# Design review: a minibinder for a bacterial PIN domain-containing protein

A loop aspartate is the most distinctive residue of this site on a bacterial PIN domain-containing protein, because both contacting helices of the 73-residue minibinder converge on it. All structures and binding outcomes here are computed, and none comes from a measurement.

Target sequence: MSKFVVDASAFLAYLRDEQGADIVENALINGCYISIINWVEVLSKIVDLGENPEEIIQKLKNEGILGNILIIIDCNEEDAITIALLRALTKSVGLSLGDRACLALGKRLNIPVLTADKIWSSLSVGVAITVIR

Starting binder sequence: NEPPPAFLTPEERAERRQRIDRREGNYHVMDLVWGGLAASGKPGNITPAELARHERRSRERYALLARQYADLQ

Co-folded model of the target and the binder:
């Protein structure tokens, strides 16, 4: 079974039916993880769009997504170390804290990461990366 | 493309049904999010072209879903 860690950009592409949405939807069928840090980013974007994040969470739970085929993973001390080390490895492209949290989770779980950010395709950071568009 | 149902074991049929059910739920959420965006009334949230694209893609997705359920009959 192919599992993915998704970042905020990928999950938002699914929610908003952007280019690559079907790729993310297919990944969800098989089960995905998302770092709590990236989940904050998803909810923040929902707020920016004028939507109610609690309402979206309830819809995701009711349809069997959140808590079933999408699992939020807390960030731990092991992740903190990995995120710090990734800052040096990714300084040429300037990945955000959230980007590095996503990669750290992928490394910790030893499963590939799914993202909409094409810049990630050039990274060699010890975790497989798939770009959806 | 999936094999005809006559060639599926009971376990394979159940597994395919579960995947189709999950897909249906995933599509429902996408439609609910778009319904909220359209209902917000904010001019910059979506364009007519974006709405038309989503509505076309939604119809195509549900047509595919209906065929997949029918294939399991």
């Amino acid at each position: 079974m192919s599992k993915f860690v998704v970042d905020a950009s990928a999950f938002l592409a699914y929610l908003r039916d952007e280019q690559g949405a079907d790729i993310v939807e297919n990944a969800l069928i098989n089960g995905c993880y998302i770092s709590i840090i990236n989940w904050v980013e998803v909810l923040s974007k929902i707020v920016d769009l004028g939507e109610n994040p609690e309402e979206i969470i309830q819809k995701l739970k009711n349809e069997g997504i959140l808590g079933n085929i999408l699992i939020i993973i807390d960030c731990n001390e092991e992740d903190a170390i990995t995120i710090a080390l990734l800052r040096a490895l990714t300084k040429s492209v300037g990945l955000s804290l959230g980007d590095r949290a996503c990669l750290a989770l992928g490394k910790r779980l030893n499963i590939p990461v799914l993202t909409a950010d094409k810049i990630w395709s050039s990274l060699s950071v010890g975790v497989a990366i798939t770009v959806i568009r | 493309n999936e094999p005809p149902p006559a060639f599926l074991t009971p376990e394979e049929r159940a597994e395919r049904r579960q995947r189709i059910d999950r897909r249906e739920g995933n599509y429902h959420v996408m439609d609910l999010v778009w319904g909220g965006l359209a209902a917000s009334g904010k001019p910059g949230n979506i364009t007519p072209a974006e709405l038309a694209r989503h509505e076309r893609r939604s119809r195509e997705r549900y047509a595919l879903l209906a065929r997949q359920y029918a294939d399991l009959q």

That aspartate is target D17. The binder's second helix faces it and target D22, while the first helix runs past target I29, E25, Y14 and L15 and alongside K59, L60 and E63. Each trial makes one mutation in the running best, which is initially the starting binder.

## Trial 1: R23P

Binder R23, in the first helix, forms a salt bridge with target E25, hydrogen-bonds to target N26 and lies against target I29. Relative to the running best, R23P is predicted to strongly disfavor complex formation. No reliable pose emerges. Proline gives up the polar contacts and probably also distorts the helix.

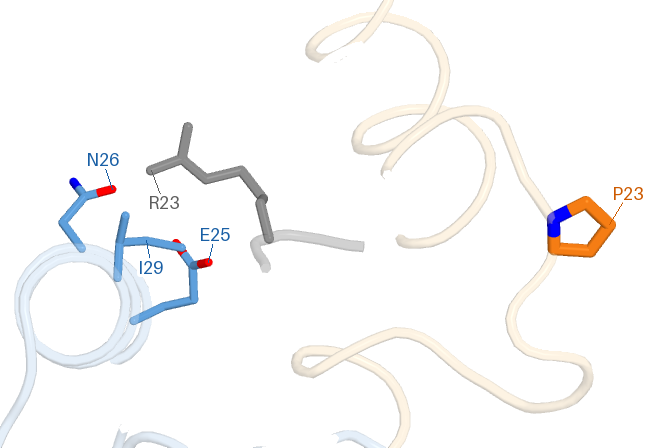
R23P overlaid on the earlier pose, with the old side chain gray, the new one orange, and target E25, N26 and I29 blue. Dashes in these pictures mark polar contacts in a single prediction; the description keeps to bonds found in a majority of the models.

## Trial 2: G25E

Binder G25, in the first helix, only grazes target E63 and I65. Carrying G25E, the binder is severely impaired in predicted binding, and its placement becomes uncertain. Glutamate likely crowds a close approach and brings negative charge toward target E63.

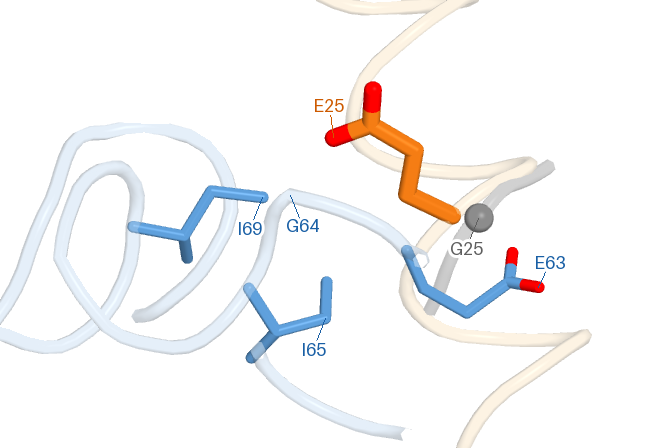
G25E with target E63, G64, I65 and I69.

## Trial 3: R23A

R23A trims away the binder arginine's reach to target E25 and N26. As modeled, it appears to impair binding. Alanine still touches target I29, but the salt bridge and hydrogen bond are gone. The penalty is milder than with proline, plausibly because alanine preserves the helix.

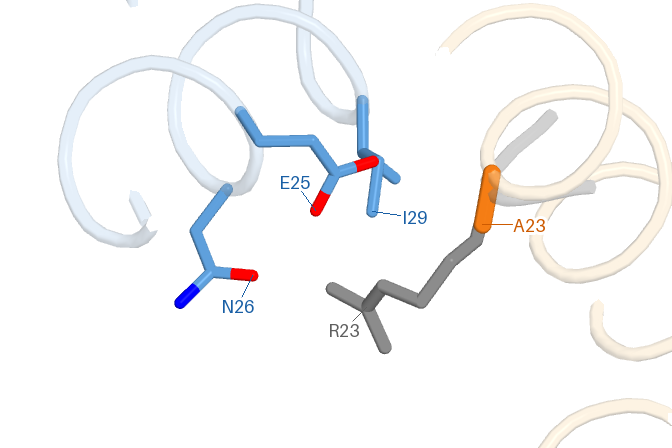
R23A with target E25, N26 and I29.

## Trial 4: R61F

Binder R61, in the second helix, forms salt bridges with target D17 and D22. Relative to the running best, R61F seems to weigh heavily against complex formation in the prediction, which yields no dependable pose. An uncharged ring is presumably a poor partner for these carboxylates.

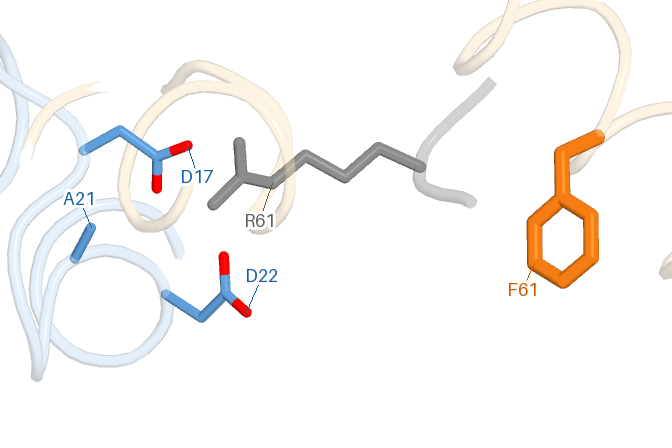
R61F overlaid on the earlier pose, with target D17, A21 and D22.

## Trial 5: V29M

Binder V29, in the first helix, nestles against target L60, E63 and I65. With V29M, computed binding is far poorer, and the complex cannot be modeled with confidence. Methionine is also nonpolar, so shape is the likely issue: its longer side chain may not fit where compact valine does.

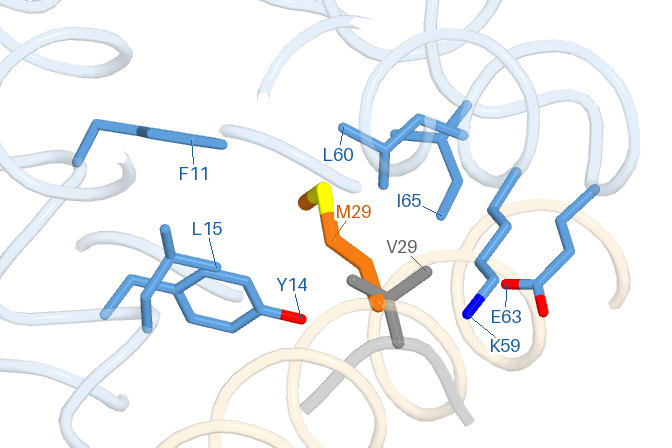
V29M with target Y14, L15, L60, E63 and I65 among the surrounding residues.

## Trial 6: R57Q

R57Q neutralizes a second-helix binder arginine that pairs with target D17 and D22. It appears to impair modeled binding greatly. Glutamine hydrogen-bonds to D17, and binder V29 gains contact with target Y14, but neither seems to make up for the lost salt bridges.

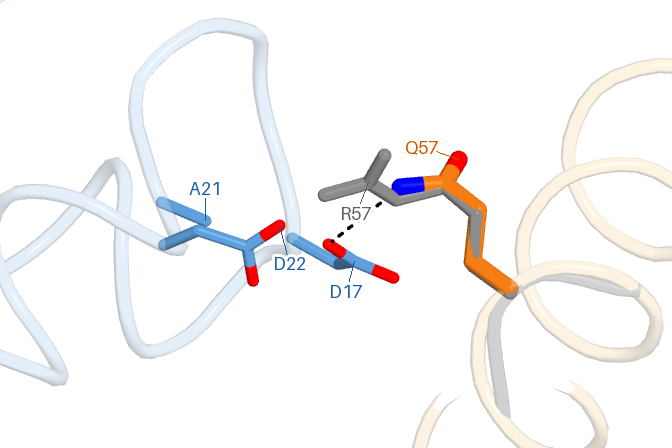
R57Q with target D17, A21 and D22.

## Trial 7: L32P

Binder L32, in the first helix, rests against target K59. Compared with the running best, L32P is expected to make complex formation much less favorable. There is no trustworthy pose to inspect. Proline lacks the backbone NH needed for helical hydrogen bonding and may bend the helix in the middle of its binding face.

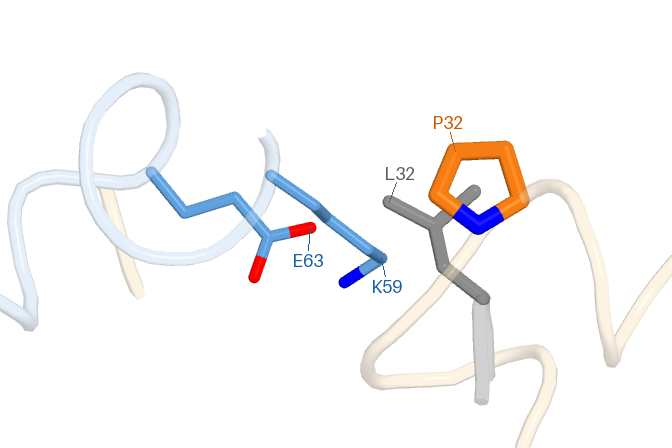
L32P with target K59 and E63.

## Trial 8: R23Y

R23Y puts an aromatic ring where the binder's arginine meets target E25, N26 and I29. Carrying it, the binder is much weaker in predicted binding and has no well-defined placement. Tyrosine cannot supply the salt bridge. Since it fares worse than alanine, its rigid bulk may add a steric cost.

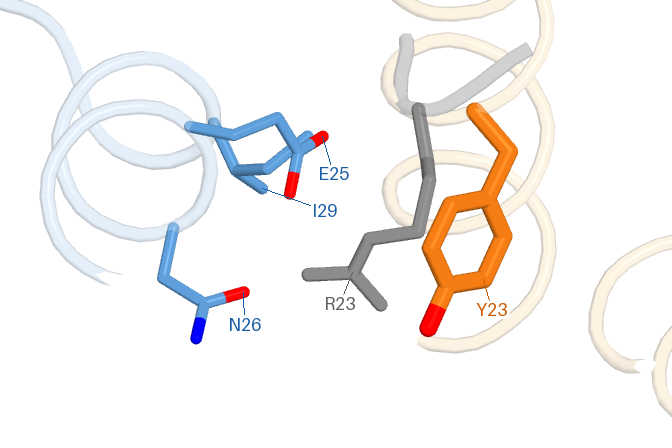
R23Y overlaid on the earlier pose, with target E25, N26 and I29.

## Trial 9: R53Y

Binder R53, in the second helix, hydrogen-bonds to the backbone of target D17. The mutation modeled here is R53Y, and it appears to impair binding severely, leaving the pose unresolved. Tyrosine can donate a hydrogen bond, but probably cannot aim it at the loop as flexible arginine does. It also removes positive charge near an acidic surface.

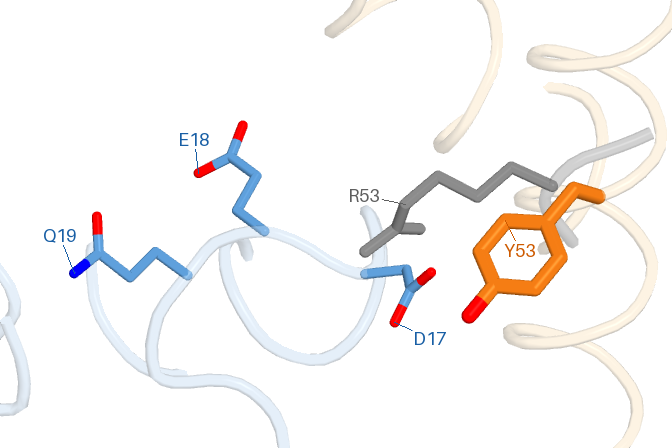
R53Y with target D17, E18 and Q19.

## Trial 10: N45A

Binder N45 sits in a loop and just brushes target L49. Relative to the running best, N45A is predicted to favor complex formation, and it is carried forward. Alanine makes no lasting target contact, but binder V29 now meets target K59, and binder L32 meets target E55 and I56. The altered loop may let the first helix seat more closely, though contacts at the mutated position do not explain the gain.

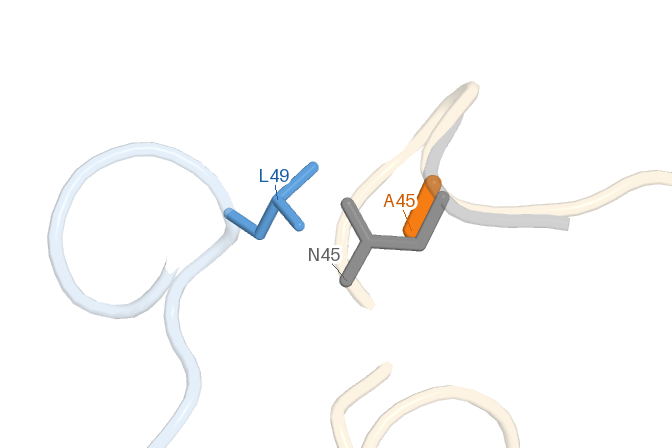
N45A with target L49.

## Trial 11: M30K

Binder M30, in the first helix, lies against target Y14 and D17. Carrying M30K, the binder is impaired in computed binding relative to the new running best. Lysine keeps that packing and adds salt bridges to target D17 and E25, while binder R22 gains packing against target I29. However, binder R23 loses its hold on target E25, and binder N26 loses its hydrogen bond to it. The lysine seems to compete for a glutamate that already has good partners.

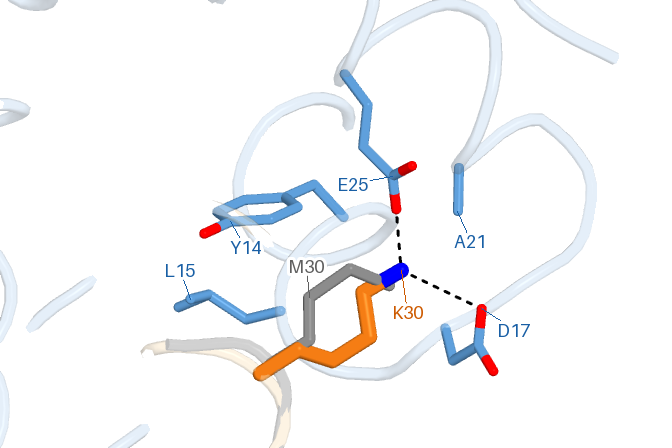
M30K with target Y14, L15, D17, A21 and E25.

## Trial 12: W34D

Binder W34, in the first helix, covers target R16 and D17 and hydrogen-bonds to the R16 backbone. When modeled, W34D appears to weaken binding sharply, and no convincing complex results. Aspartate has neither the broad ring nor its NH donor, and is likely repelled by target D17.

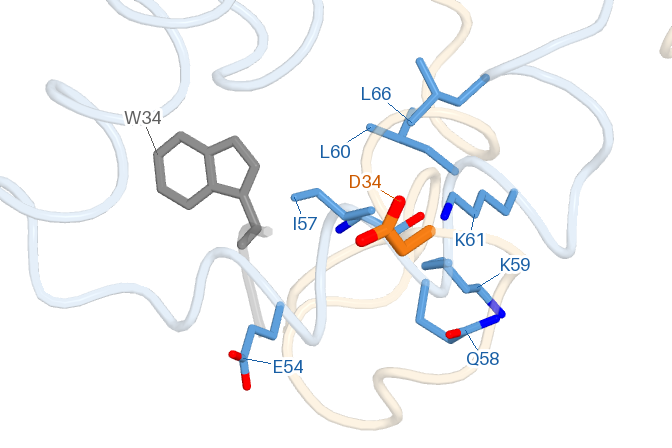
W34D overlaid on the earlier pose, with target residues including E54, I57, K59 and L60.

## Trial 13: L37K

Binder L37, late in the first helix, leans on target E51. Against the running best, L37K is computed to disfavor complex formation by a wide margin. Lysine might in principle pair with that glutamate, but there is no reliable pose to support this. The position may depend more on leucine's branched, nonpolar surface than on charge.

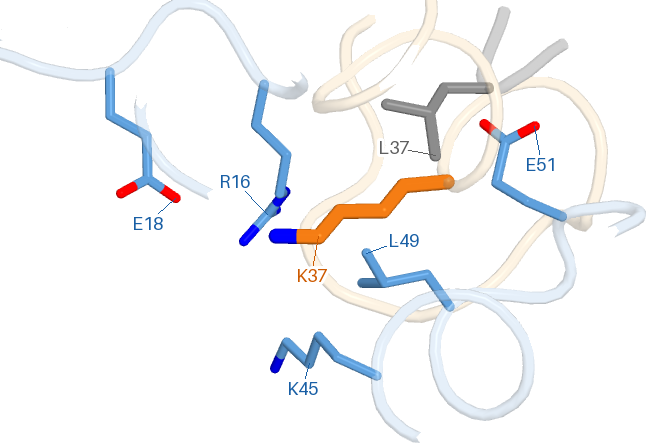
L37K overlaid on the earlier pose, with target R16, E18, K45, L49 and E51.

## Trial 14: R19W

Binder R19, in the first helix, touches target I29 and hydrogen-bonds to target N30. With R19W, predicted binding falls steeply and the binder's position is uncertain. Tryptophan offers plenty of nonpolar surface, but its rigid ring probably cannot both lie along I29 and reach N30.

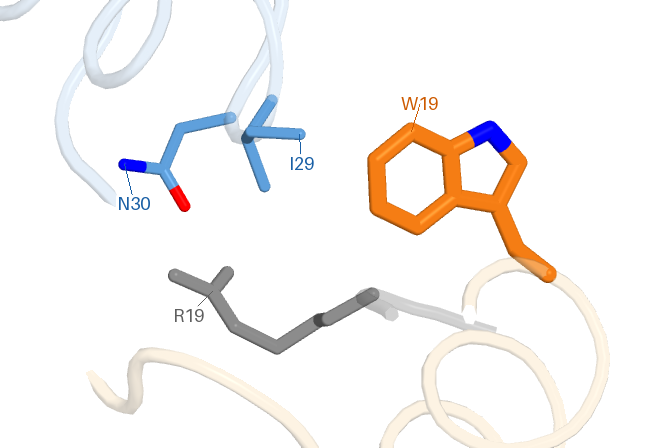
R19W overlaid on the earlier pose, with target I29 and N30.

## Trial 15: R57K

R57K keeps the positive charge with which the binder's arginine bridges target D17 and D22. In the model, it appears to impair binding greatly. Lysine pairs only with D22. Elsewhere, binder V29 gains contact with target Y14, and binder K42 loses its hydrogen bond to the backbone of target D48. Taken with R57Q, this suggests that the position needs arginine's broad, charged guanidinium group to engage both aspartates at once.

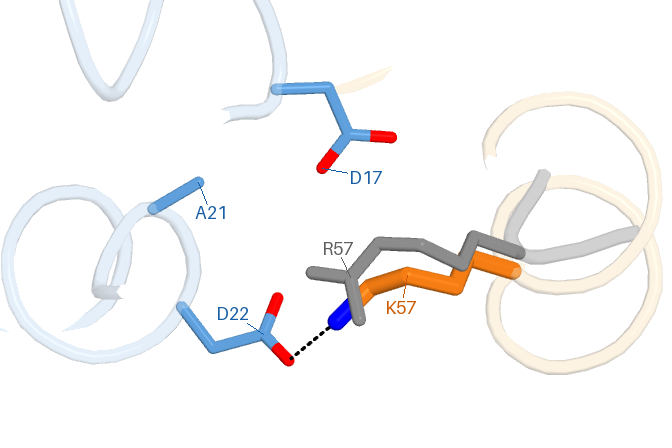
R57K with target D17, A21 and D22.

## Trial 16: G25A

G25A adds a methyl group where the binder's glycine skims target E63 and I65. Relative to the running best, it is predicted to disfavor complex formation. Alanine's own contact stays marginal, while binder V29 loses target K59 and binder K42 loses its bond to the target D48 backbone. Alanine usually stabilizes helices, so limited room is the likelier explanation, consistent with the larger penalty for glutamate.

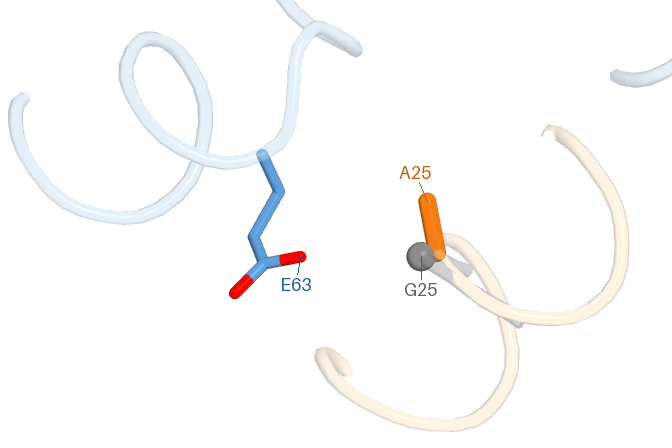
G25A with target E63.

## Trial 17: R61E

R61E reverses the charge of a binder residue that pairs with target D17 and D22. Carrying it, the binder is severely impaired in modeled binding, with no credible pose. Repulsion probably contributes, but neutral phenylalanine also fares badly, which points to the lost salt bridges as the shared cause.

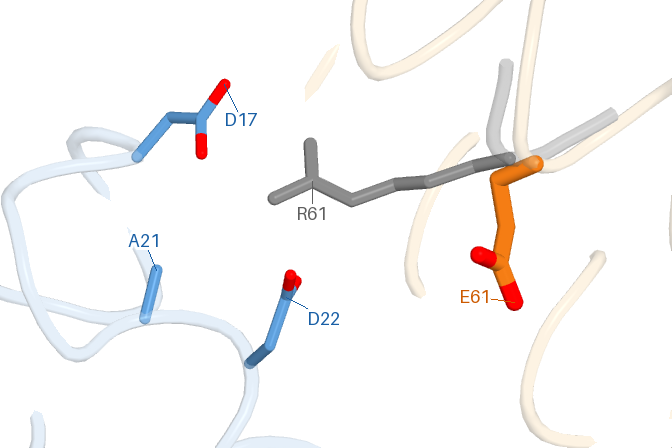
R61E overlaid on the earlier pose, with target D17, A21 and D22.

## Trial 18: Y27K

Binder Y27, in the first helix, sits against target E25. The modeled mutation, Y27K, appears to reduce binding drastically, and the complex is not confidently placed. The ring may support the arrangement around target E25 in a way that a flexible cation cannot, although the contacts leave the cause open.

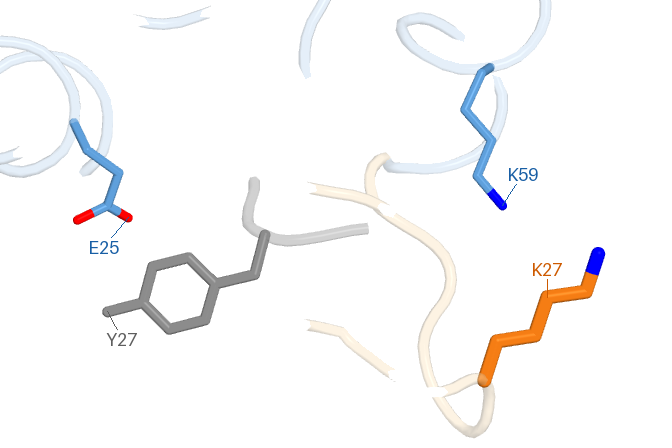
Y27K overlaid on the earlier pose, with target E25 and K59.

## Trial 19: L32F

In the running best, binder L32 contacts target E55, I56 and K59. Relative to that design, L32F is predicted to favor complex formation, and it is kept. Phenylalanine meets the same residues, so no new partner accounts for the gain. Its ring plausibly covers I56 and the aliphatic stems of E55 and K59 more fully while, unlike proline, keeping the helix intact.

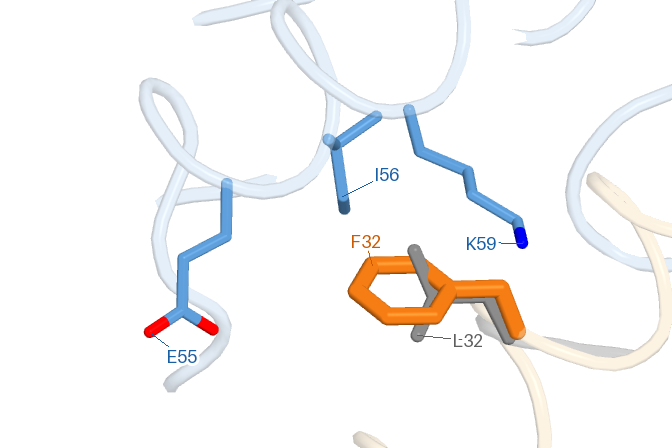
L32F with target E55, I56 and K59.

## The best design and what the predictions favor

The best design of the series carries N45A and L32F, and its predicted binding is far better than that of the start.

Final binder sequence: NEPPPAFLTPEERAERRQRIDRREGNYHVMDFVWGGLAASGKPGAITPAELARHERRSRERYALLARQYADLQ

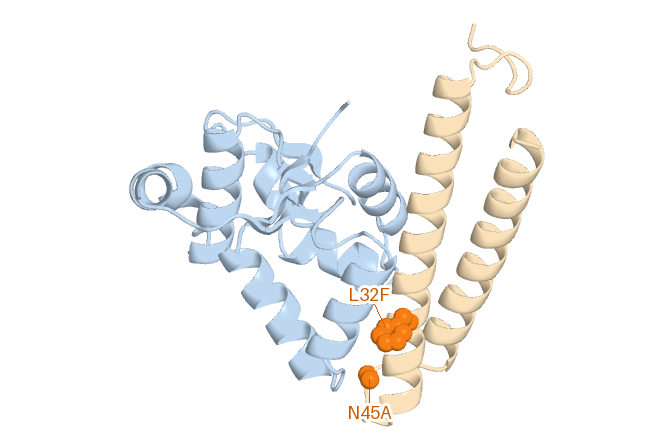
The whole final complex, with the target pale blue, the binder pale orange and the side chains that differ from the start as orange spheres.

The predictions favor arginine opposite this target's acidic patch. Binder R57 and R61 each bridge target D17 and D22, binder R53 holds the D17 backbone, and binder R23 engages target E25 and N26. Charge alone seems insufficient, since even lysine is a poor substitute at binder position 57. Arginine is also preferred to tryptophan at binder position 19, beside target I29 and N30.

Along the binder's first helix, the favored side chains appear to match the room available: glycine at 25, compact valine at 29 and the larger phenylalanine at 32. Binder Y27, M30, W34 and L37 supply aromatic or nonpolar packing, even against charged target residues. In the binder's loop, alanine is preferred to asparagine at 45, apparently through an indirect effect.

The predictions argue against proline in the binder's first helix, added bulk at positions 25 and 29, acidic residues facing target carboxylates, and aromatic replacements for the interface arginines. They also disfavor lysine at binder positions 27, 30 and 37, where a nearby target acid is not reason enough to trade packing for charge.